Mutations in a nanobody directed at a bacterial NTF2 family protein

The target was a bacterial protein of the nuclear transport factor 2 (NTF2) family. The site comprised a loop and strand from Ala43 to Arg50, a helical stretch from Glu53 to Arg61, and neighbouring strands bearing Arg97, Phe99, Phe119 and Tyr121.

Target sequence: MSDPRFNEVAAVLQEYFDGLCHSDTQRLRRVLHPQAVYACATAEPAVILRMEEYFPIVDQRPSPASRGETVQERILSIEFAGPVTALAKVECAILPRHFTDLLTLIRVDGRWQIIAKVFHYELAP

Starting nanobody: EVQLVESGGGLVQTGDSLRLSCAASGSTLTGGIFAWFRQAPGKQRELVARVLASGSTKYADFAKVRFTISRDTAKQTVYLQMSSLRPEDTAVYYCAVRYDFDSYWGQGTQVTVSS

Folding the sequences together gives this model.
Amino acid sequence: MSDPRFNEVAAVLQEYFDGLCHSDTQRLRRVLHPQAVYACATAEPAVILRMEEYFPIVDQRPSPASRGETVQERILSIEFAGPVTALAKVECAILPRHFTDLLTLIRVDGRWQIIAKVFHYELAP
Amino acid sequence: EVQLVESGGGLVQTGDSLRLSCAASGSTLTGGIFAWFRQAPGKQRELVARVLASGSTKYADFAKVRFTISRDTAKQTVYLQMSSLRPEDTAVYYCAVRYDFDSYWGQGTQVTVSS
């Protein structure tokens, strides 16, 4: 591994997973850009939120960790478009739902942050 | 258990106005996204309007001049004010809310617009 950008983005994604697993918006605020878009069209009505609308929902949710859920997170791919733009595809779970997240990241002022969180979910078999 | 109850439908004439109401009960839905959908006979259900917790709204093209969605957070109630009604607006109107990953739907209220 010789590309420091890959390790930097992977670290951001791990913090993102930890934030979701613990329903911890302090962690999520460190990796989600304040102007990031949250979007899901898996069910109607479709949801498109700004962070100030999304974080209260996370705060009200019982965390996967508090329910004793097994961690089910994977980084499927990280692709770069030049030095400051990345696209990550990841999987995670908040049971009974399994998520595939398409995360767009930008690097500004030395920090990689998620600028778009767009996802699909399925119910566990 | 979240329950949505629509009211305010009925038979009206072309050019009339009608106000639909949707009362939510059973849980706190402060962060929820409320929407009105409609379904005419033989057609797919379609979005009429939605309102976010922030108050931000979106309308289908057919609705954006003639219809207004609003919400009263204290009453957990969402309204659809419909004006200049046309026979093409005849449909069952459904209220829906999306909160976190769950969607809840009302039973629908019939709106019939006669010539």

Residues are numbered sequentially along each chain, not by an antibody convention. All structures and binding changes were computed rather than measured, and reflect the predicted quality of each interface. Every mutant was made from, and compared with, the working design, meaning the best nanobody up to that point.

1. R98N, in CDR3, was predicted to be deleterious. The binder's Arg98 had hydrogen-bonded to the backbone of target Ala43 and Pro45 and lain against both residues and Val47. The shorter asparagine may have held this loop less well, but the mutant could not be placed reliably.

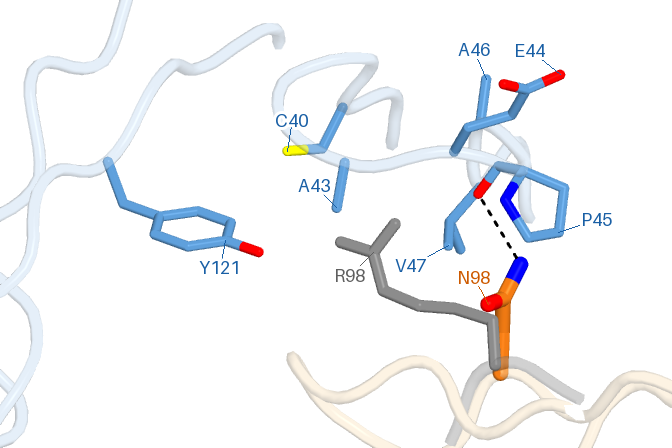
R98N beside target Ala43, Pro45 and Val47, with the old side chain gray, the new one orange and target residues blue. In every panel, a dashed line is a polar contact in that particular model; some don't hold up in repeat predictions, and the text doesn't count them.

2. Predicted affinity fell with F101V, also in CDR3. Phe101 had nestled among target Arg61, Ile94, Arg97, Phe99, Phe119 and Tyr121, its backbone hydrogen-bonded to Tyr121. No dependable complex emerged, plausibly because valine was too small to stand in for the ring.

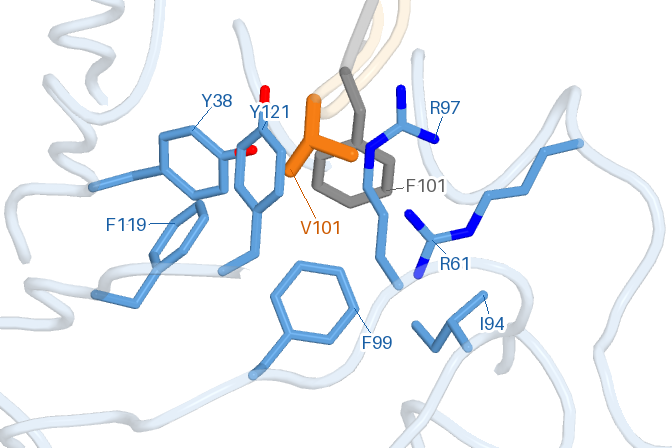
F101V among target Arg97, Phe99, Phe119 and Tyr121.

3. Together, R98N and F101Y were expected to reduce affinity. The binding mode became uncertain, leaving the contacts of both the target loop and the aromatic patch in doubt. Since R98N was unfavourable alone, the effect of tyrosine's added hydroxyl could not be judged.

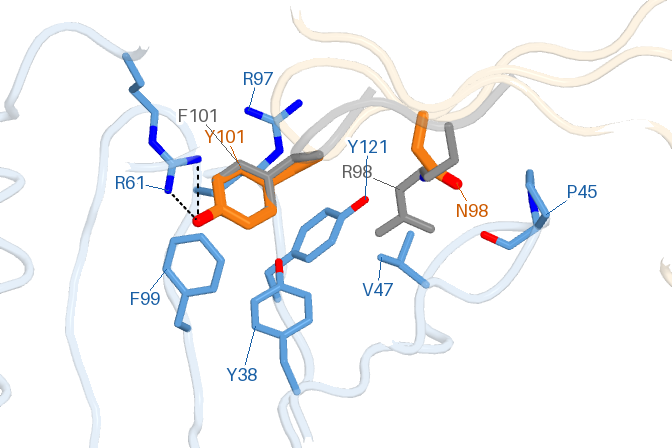
F101Y and R98N with target Pro45, Val47, Phe99 and Tyr121.

4. The pairing of L52T in CDR2 with R98N was predicted to be beneficial, and became the working design. Leu52 had only grazed target Ile48 and Glu53, whereas Thr52 hydrogen-bonded to Glu53. Asn98 kept the backbone bonds to target Ala43 and Pro45, although Phe101 lost contact with target Arg61. Given the result for R98N alone, the gain probably depended on threonine offering a hydroxyl to the carboxylate.

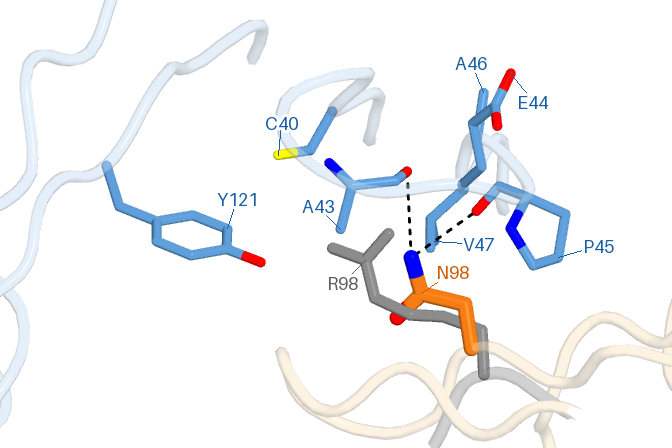
R98N alongside the target segment from Ala43 to Val47.

5. I33Y, in CDR1, was expected to reduce affinity sharply. Ile33 had rested on target Pro45, Val47 and Leu49. The mutant had no trustworthy placement, suggesting that a bulky ring did not fit against this nonpolar surface.

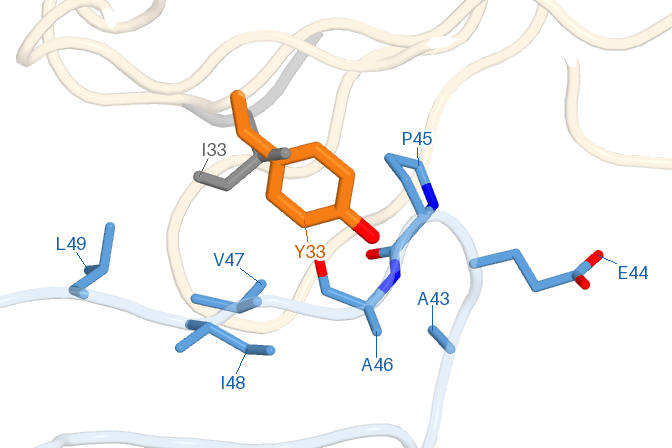
I33Y, laid onto the earlier design's pose, near target Pro45, Val47 and Leu49.

6. With A53H in CDR2 and F101G, predicted affinity fell steeply. Ala53 had made only marginal contact with target Glu53, while Phe101 had engaged the aromatic patch. Removing the ring was the likelier cause, but the complex was poorly defined and the histidine's effect was not isolated.

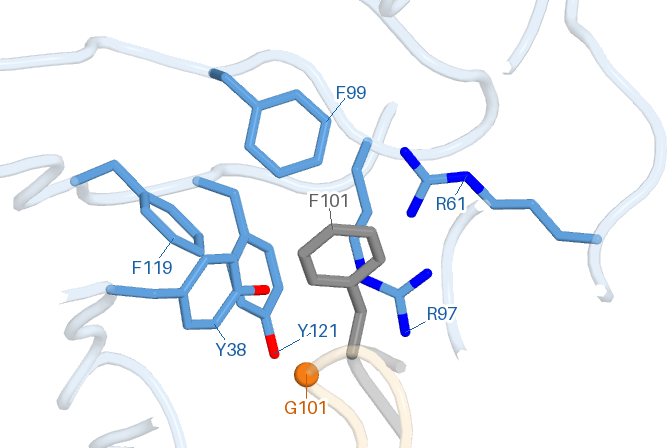
F101G facing target Arg97, Phe99, Phe119 and Tyr121.

7. I33V combined with N98W was predicted to be strongly deleterious. Both original residues had contacted target Pro45 and Val47, and the mutant yielded no convincing arrangement. Tryptophan may have crowded the loop and displaced asparagine's hydrogen bonds, although a cost from the smaller valine could not be excluded.

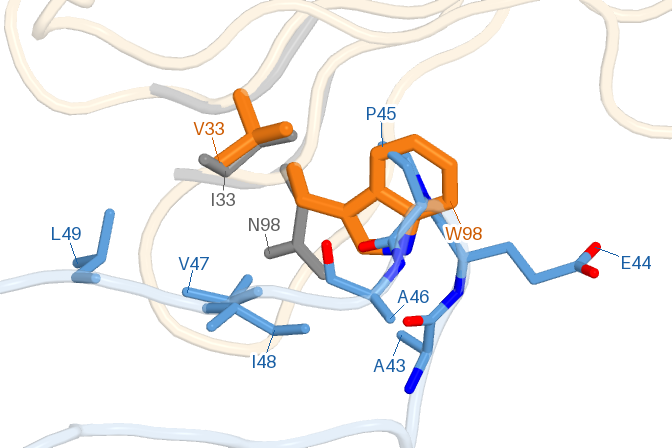
N98W and I33V, laid onto the earlier design's pose, beside target Ala43 to Leu49.

8. G31F, in CDR1, was expected to enhance affinity greatly. Gly31 had merely brushed target Leu49 and Ile57, but Phe31 lay across Pro56, Ile57 and Gln60 of the target helix. The ring presumably buried nonpolar surface that glycine could not cover. This mutation was carried forward.

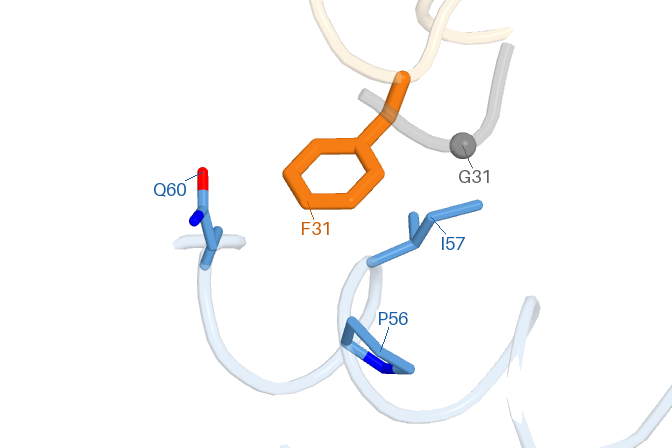
G31F at target Pro56, Ile57 and Gln60.

9. A large fall in predicted affinity followed D100N with F101I, both in CDR3. In the working design, Asp100 had only skimmed target Arg97, whereas Phe101 had contacted Arg97, Phe99, Phe119 and Tyr121. The mutant's position was unresolved. Loss of the ring seemed the stronger explanation, though removal of a negative charge near the target's arginines may have contributed.

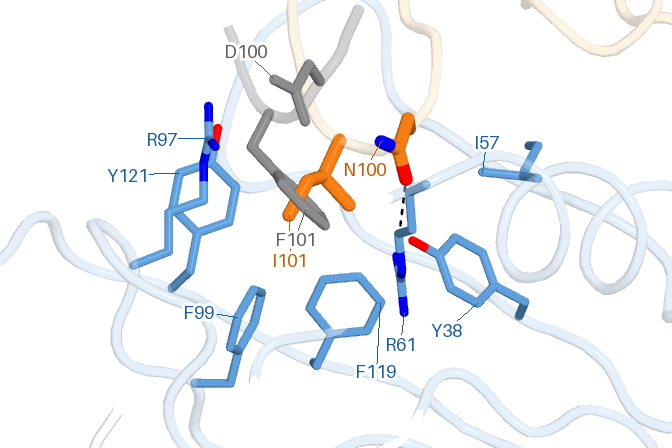
F101I and D100N near target Arg61, Arg97, Phe99 and Tyr121.

10. The CDR1 mutations F31L and F34V were jointly predicted to be deleterious. Leu31 reached the same target residues as phenylalanine, Pro56, Ile57 and Gln60, while Val34 lost the faint contact of Phe34 with target Pro45. These small differences did not clearly explain the result.

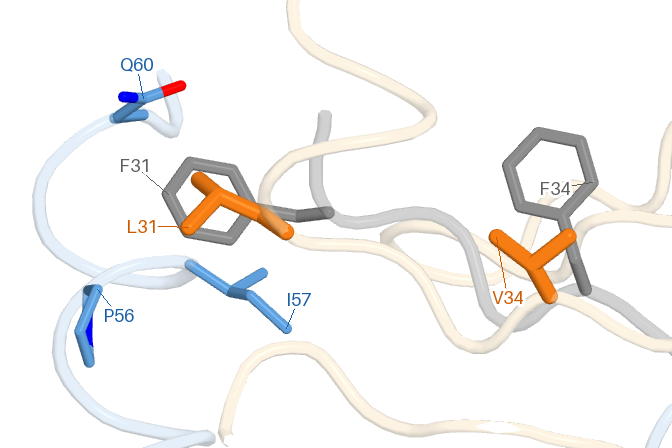
F31L and F34V, with target Pro56, Ile57 and Gln60.

11. F31L with S103A in CDR3 was expected to reduce affinity. Leu31 again kept the helix contacts, but Ala103 lacked the hydrogen bond from Ser103 to the backbone of target Glu44, and the binder's Ile33 lost contact with target Pro45. Both leucine mutants hinted that a broad ring suited the helix better, although F31L was never tested alone.

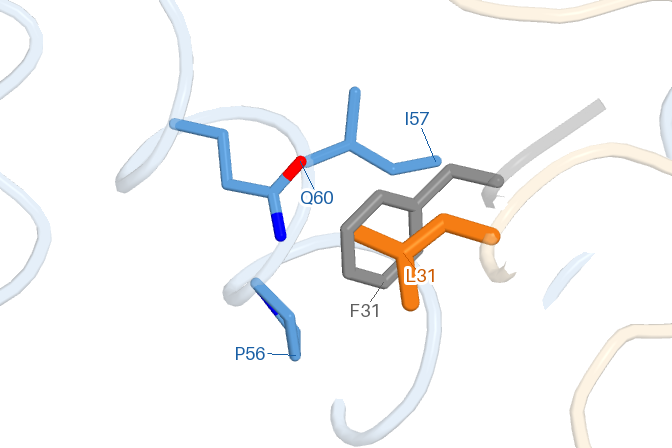
F31L next to target Pro56, Ile57 and Gln60.

12. Predicted affinity dropped markedly with N98A. Alanine still touched target Pro45 but gave up Val47 and the backbone hydrogen bonds to Ala43 and Pro45. The binder's Ile33 also left Pro45, and new contacts of Ala96 with target Pro45 and Phe101 with target Ile94 did not compensate. Position 98 thus appeared to need a hydrogen-bond donor for the loop's backbone.

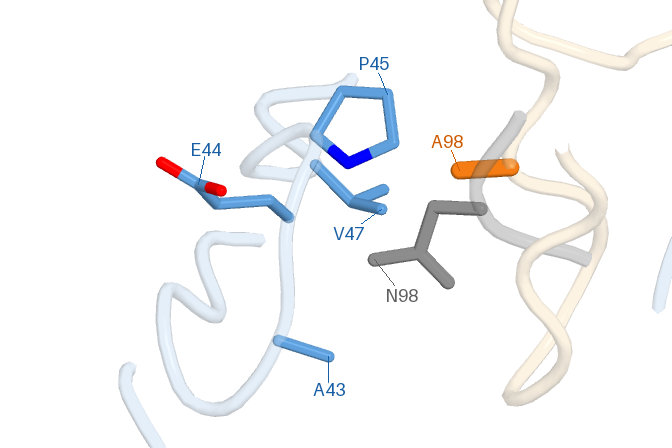
N98A with target Ala43, Glu44, Pro45 and Val47.

13. A96L and F101I, in CDR3, were together predicted to be highly deleterious. Ala96 had sat at the edge of target Pro45, and no reliable complex was obtained for the mutant. Leucine may have been too large there, while isoleucine again deprived the target's aromatic patch of a partner ring.

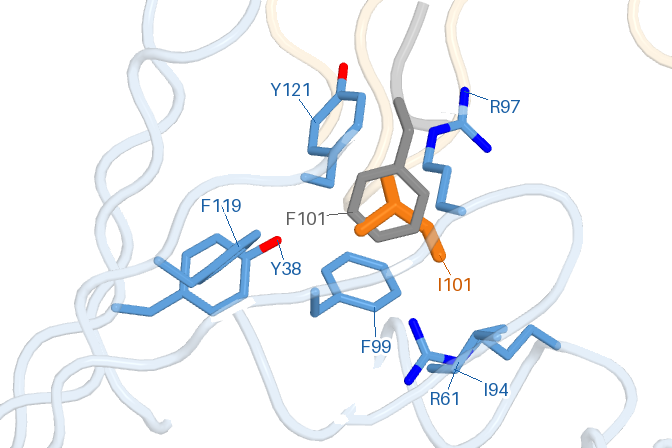
F101I amid target Ile94, Arg97, Phe99, Phe119 and Tyr121.

14. Predicted affinity rose with I33T, which entered the working design. Ile33 had pressed against target Pro45 and Val47, whereas Thr33 made only light contact with Pro45, Ala46, Val47 and Leu49. The contacts did not account for the gain, though a compact side chain may have eased the fit, in keeping with the poor result for tyrosine.

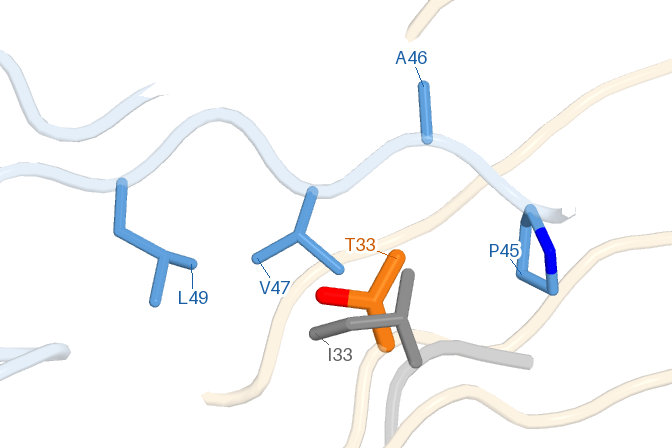
I33T beside target Pro45, Ala46, Val47 and Leu49.

15. D102S, in CDR3, was predicted to be neutral and was not retained. The salt bridge from Asp102 to target Arg97 gave way to a glancing contact. That ion pair apparently contributed little, perhaps because water competed for both charges.

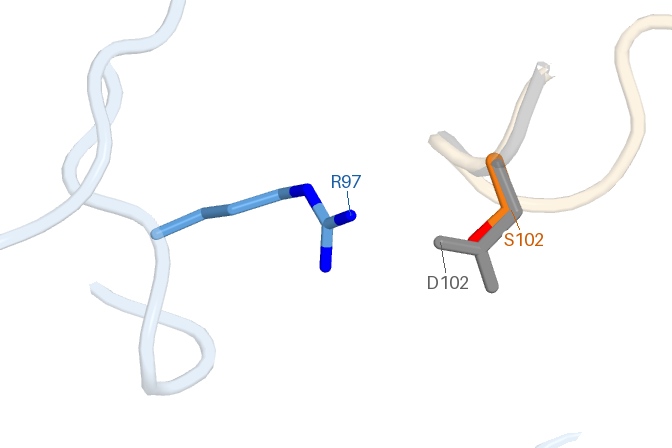
D102S near target Arg97.

16. S54P in CDR2 with S103R was expected to reduce affinity severely. Ser54 had hydrogen-bonded to target Arg50 and Glu53, and Ser103 to the backbone of target Glu44. The mutant lacked a well-defined binding mode. Proline cannot donate a hydrogen bond and arginine is much longer than serine, so either could have been responsible.

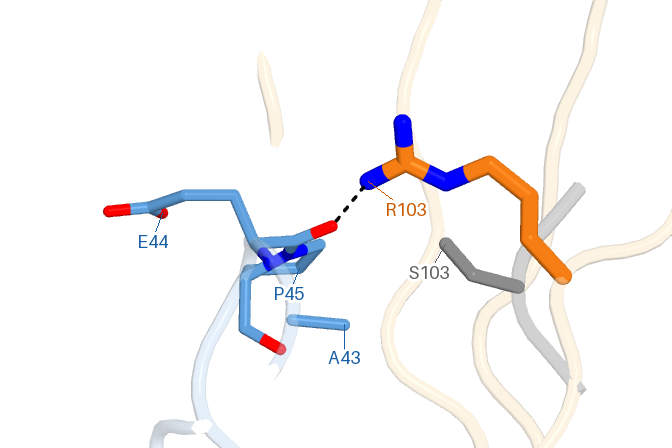
S103R with target Ala43, Glu44 and Pro45.

The best design overall was mutant 14, carrying G31F, I33T, L52T and R98N. Its interface was modelled with confidence, and its predicted affinity was far above that of the starting nanobody.

Final nanobody: EVQLVESGGGLVQTGDSLRLSCAASGSTLTFGTFAWFRQAPGKQRELVARVTASGSTKYADFAKVRFTISRDTAKQTVYLQMSSLRPEDTAVYYCAVNYDFDSYWGQGTQVTVSS

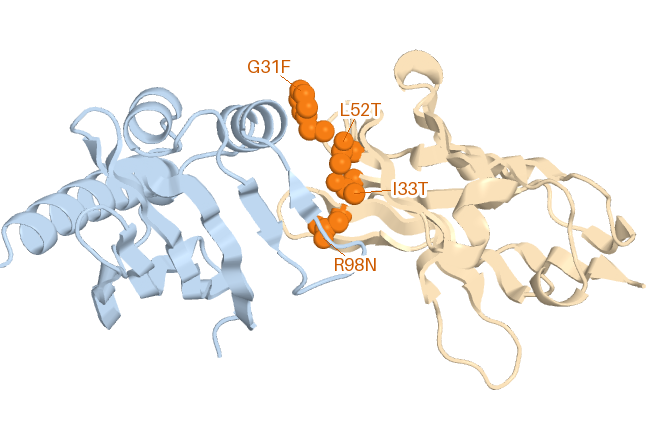
The final complex, with the target pale blue, the binder pale orange and the side chains that differ from the start as orange spheres.

The predictions favoured a binder with two aromatic anchors: Phe101 against target Arg97, Phe99, Phe119 and Tyr121, and Phe31 across the helix at Pro56, Ile57 and Gln60. They also favoured compact polar side chains, with Asn98 bonding to the backbone of the target's Pro45 loop, Thr52 and Ser54 to target Glu53, and Ser103 to the backbone of target Glu44. Asparagine at 98 was supported only alongside Thr52, and threonine was preferred at 33. In the final model, the binder's framework residues Phe37, Arg45 and Trp105 gathered around target Glu44, while its Tyr99 and Asp100 engaged target Gln60 and Arg61, though none was varied alone. The charge at 102 appeared dispensable. The changes to avoid were shrinking Phe101, placing a bulky ring at 33 and removing the hydrogen-bond donor at 98.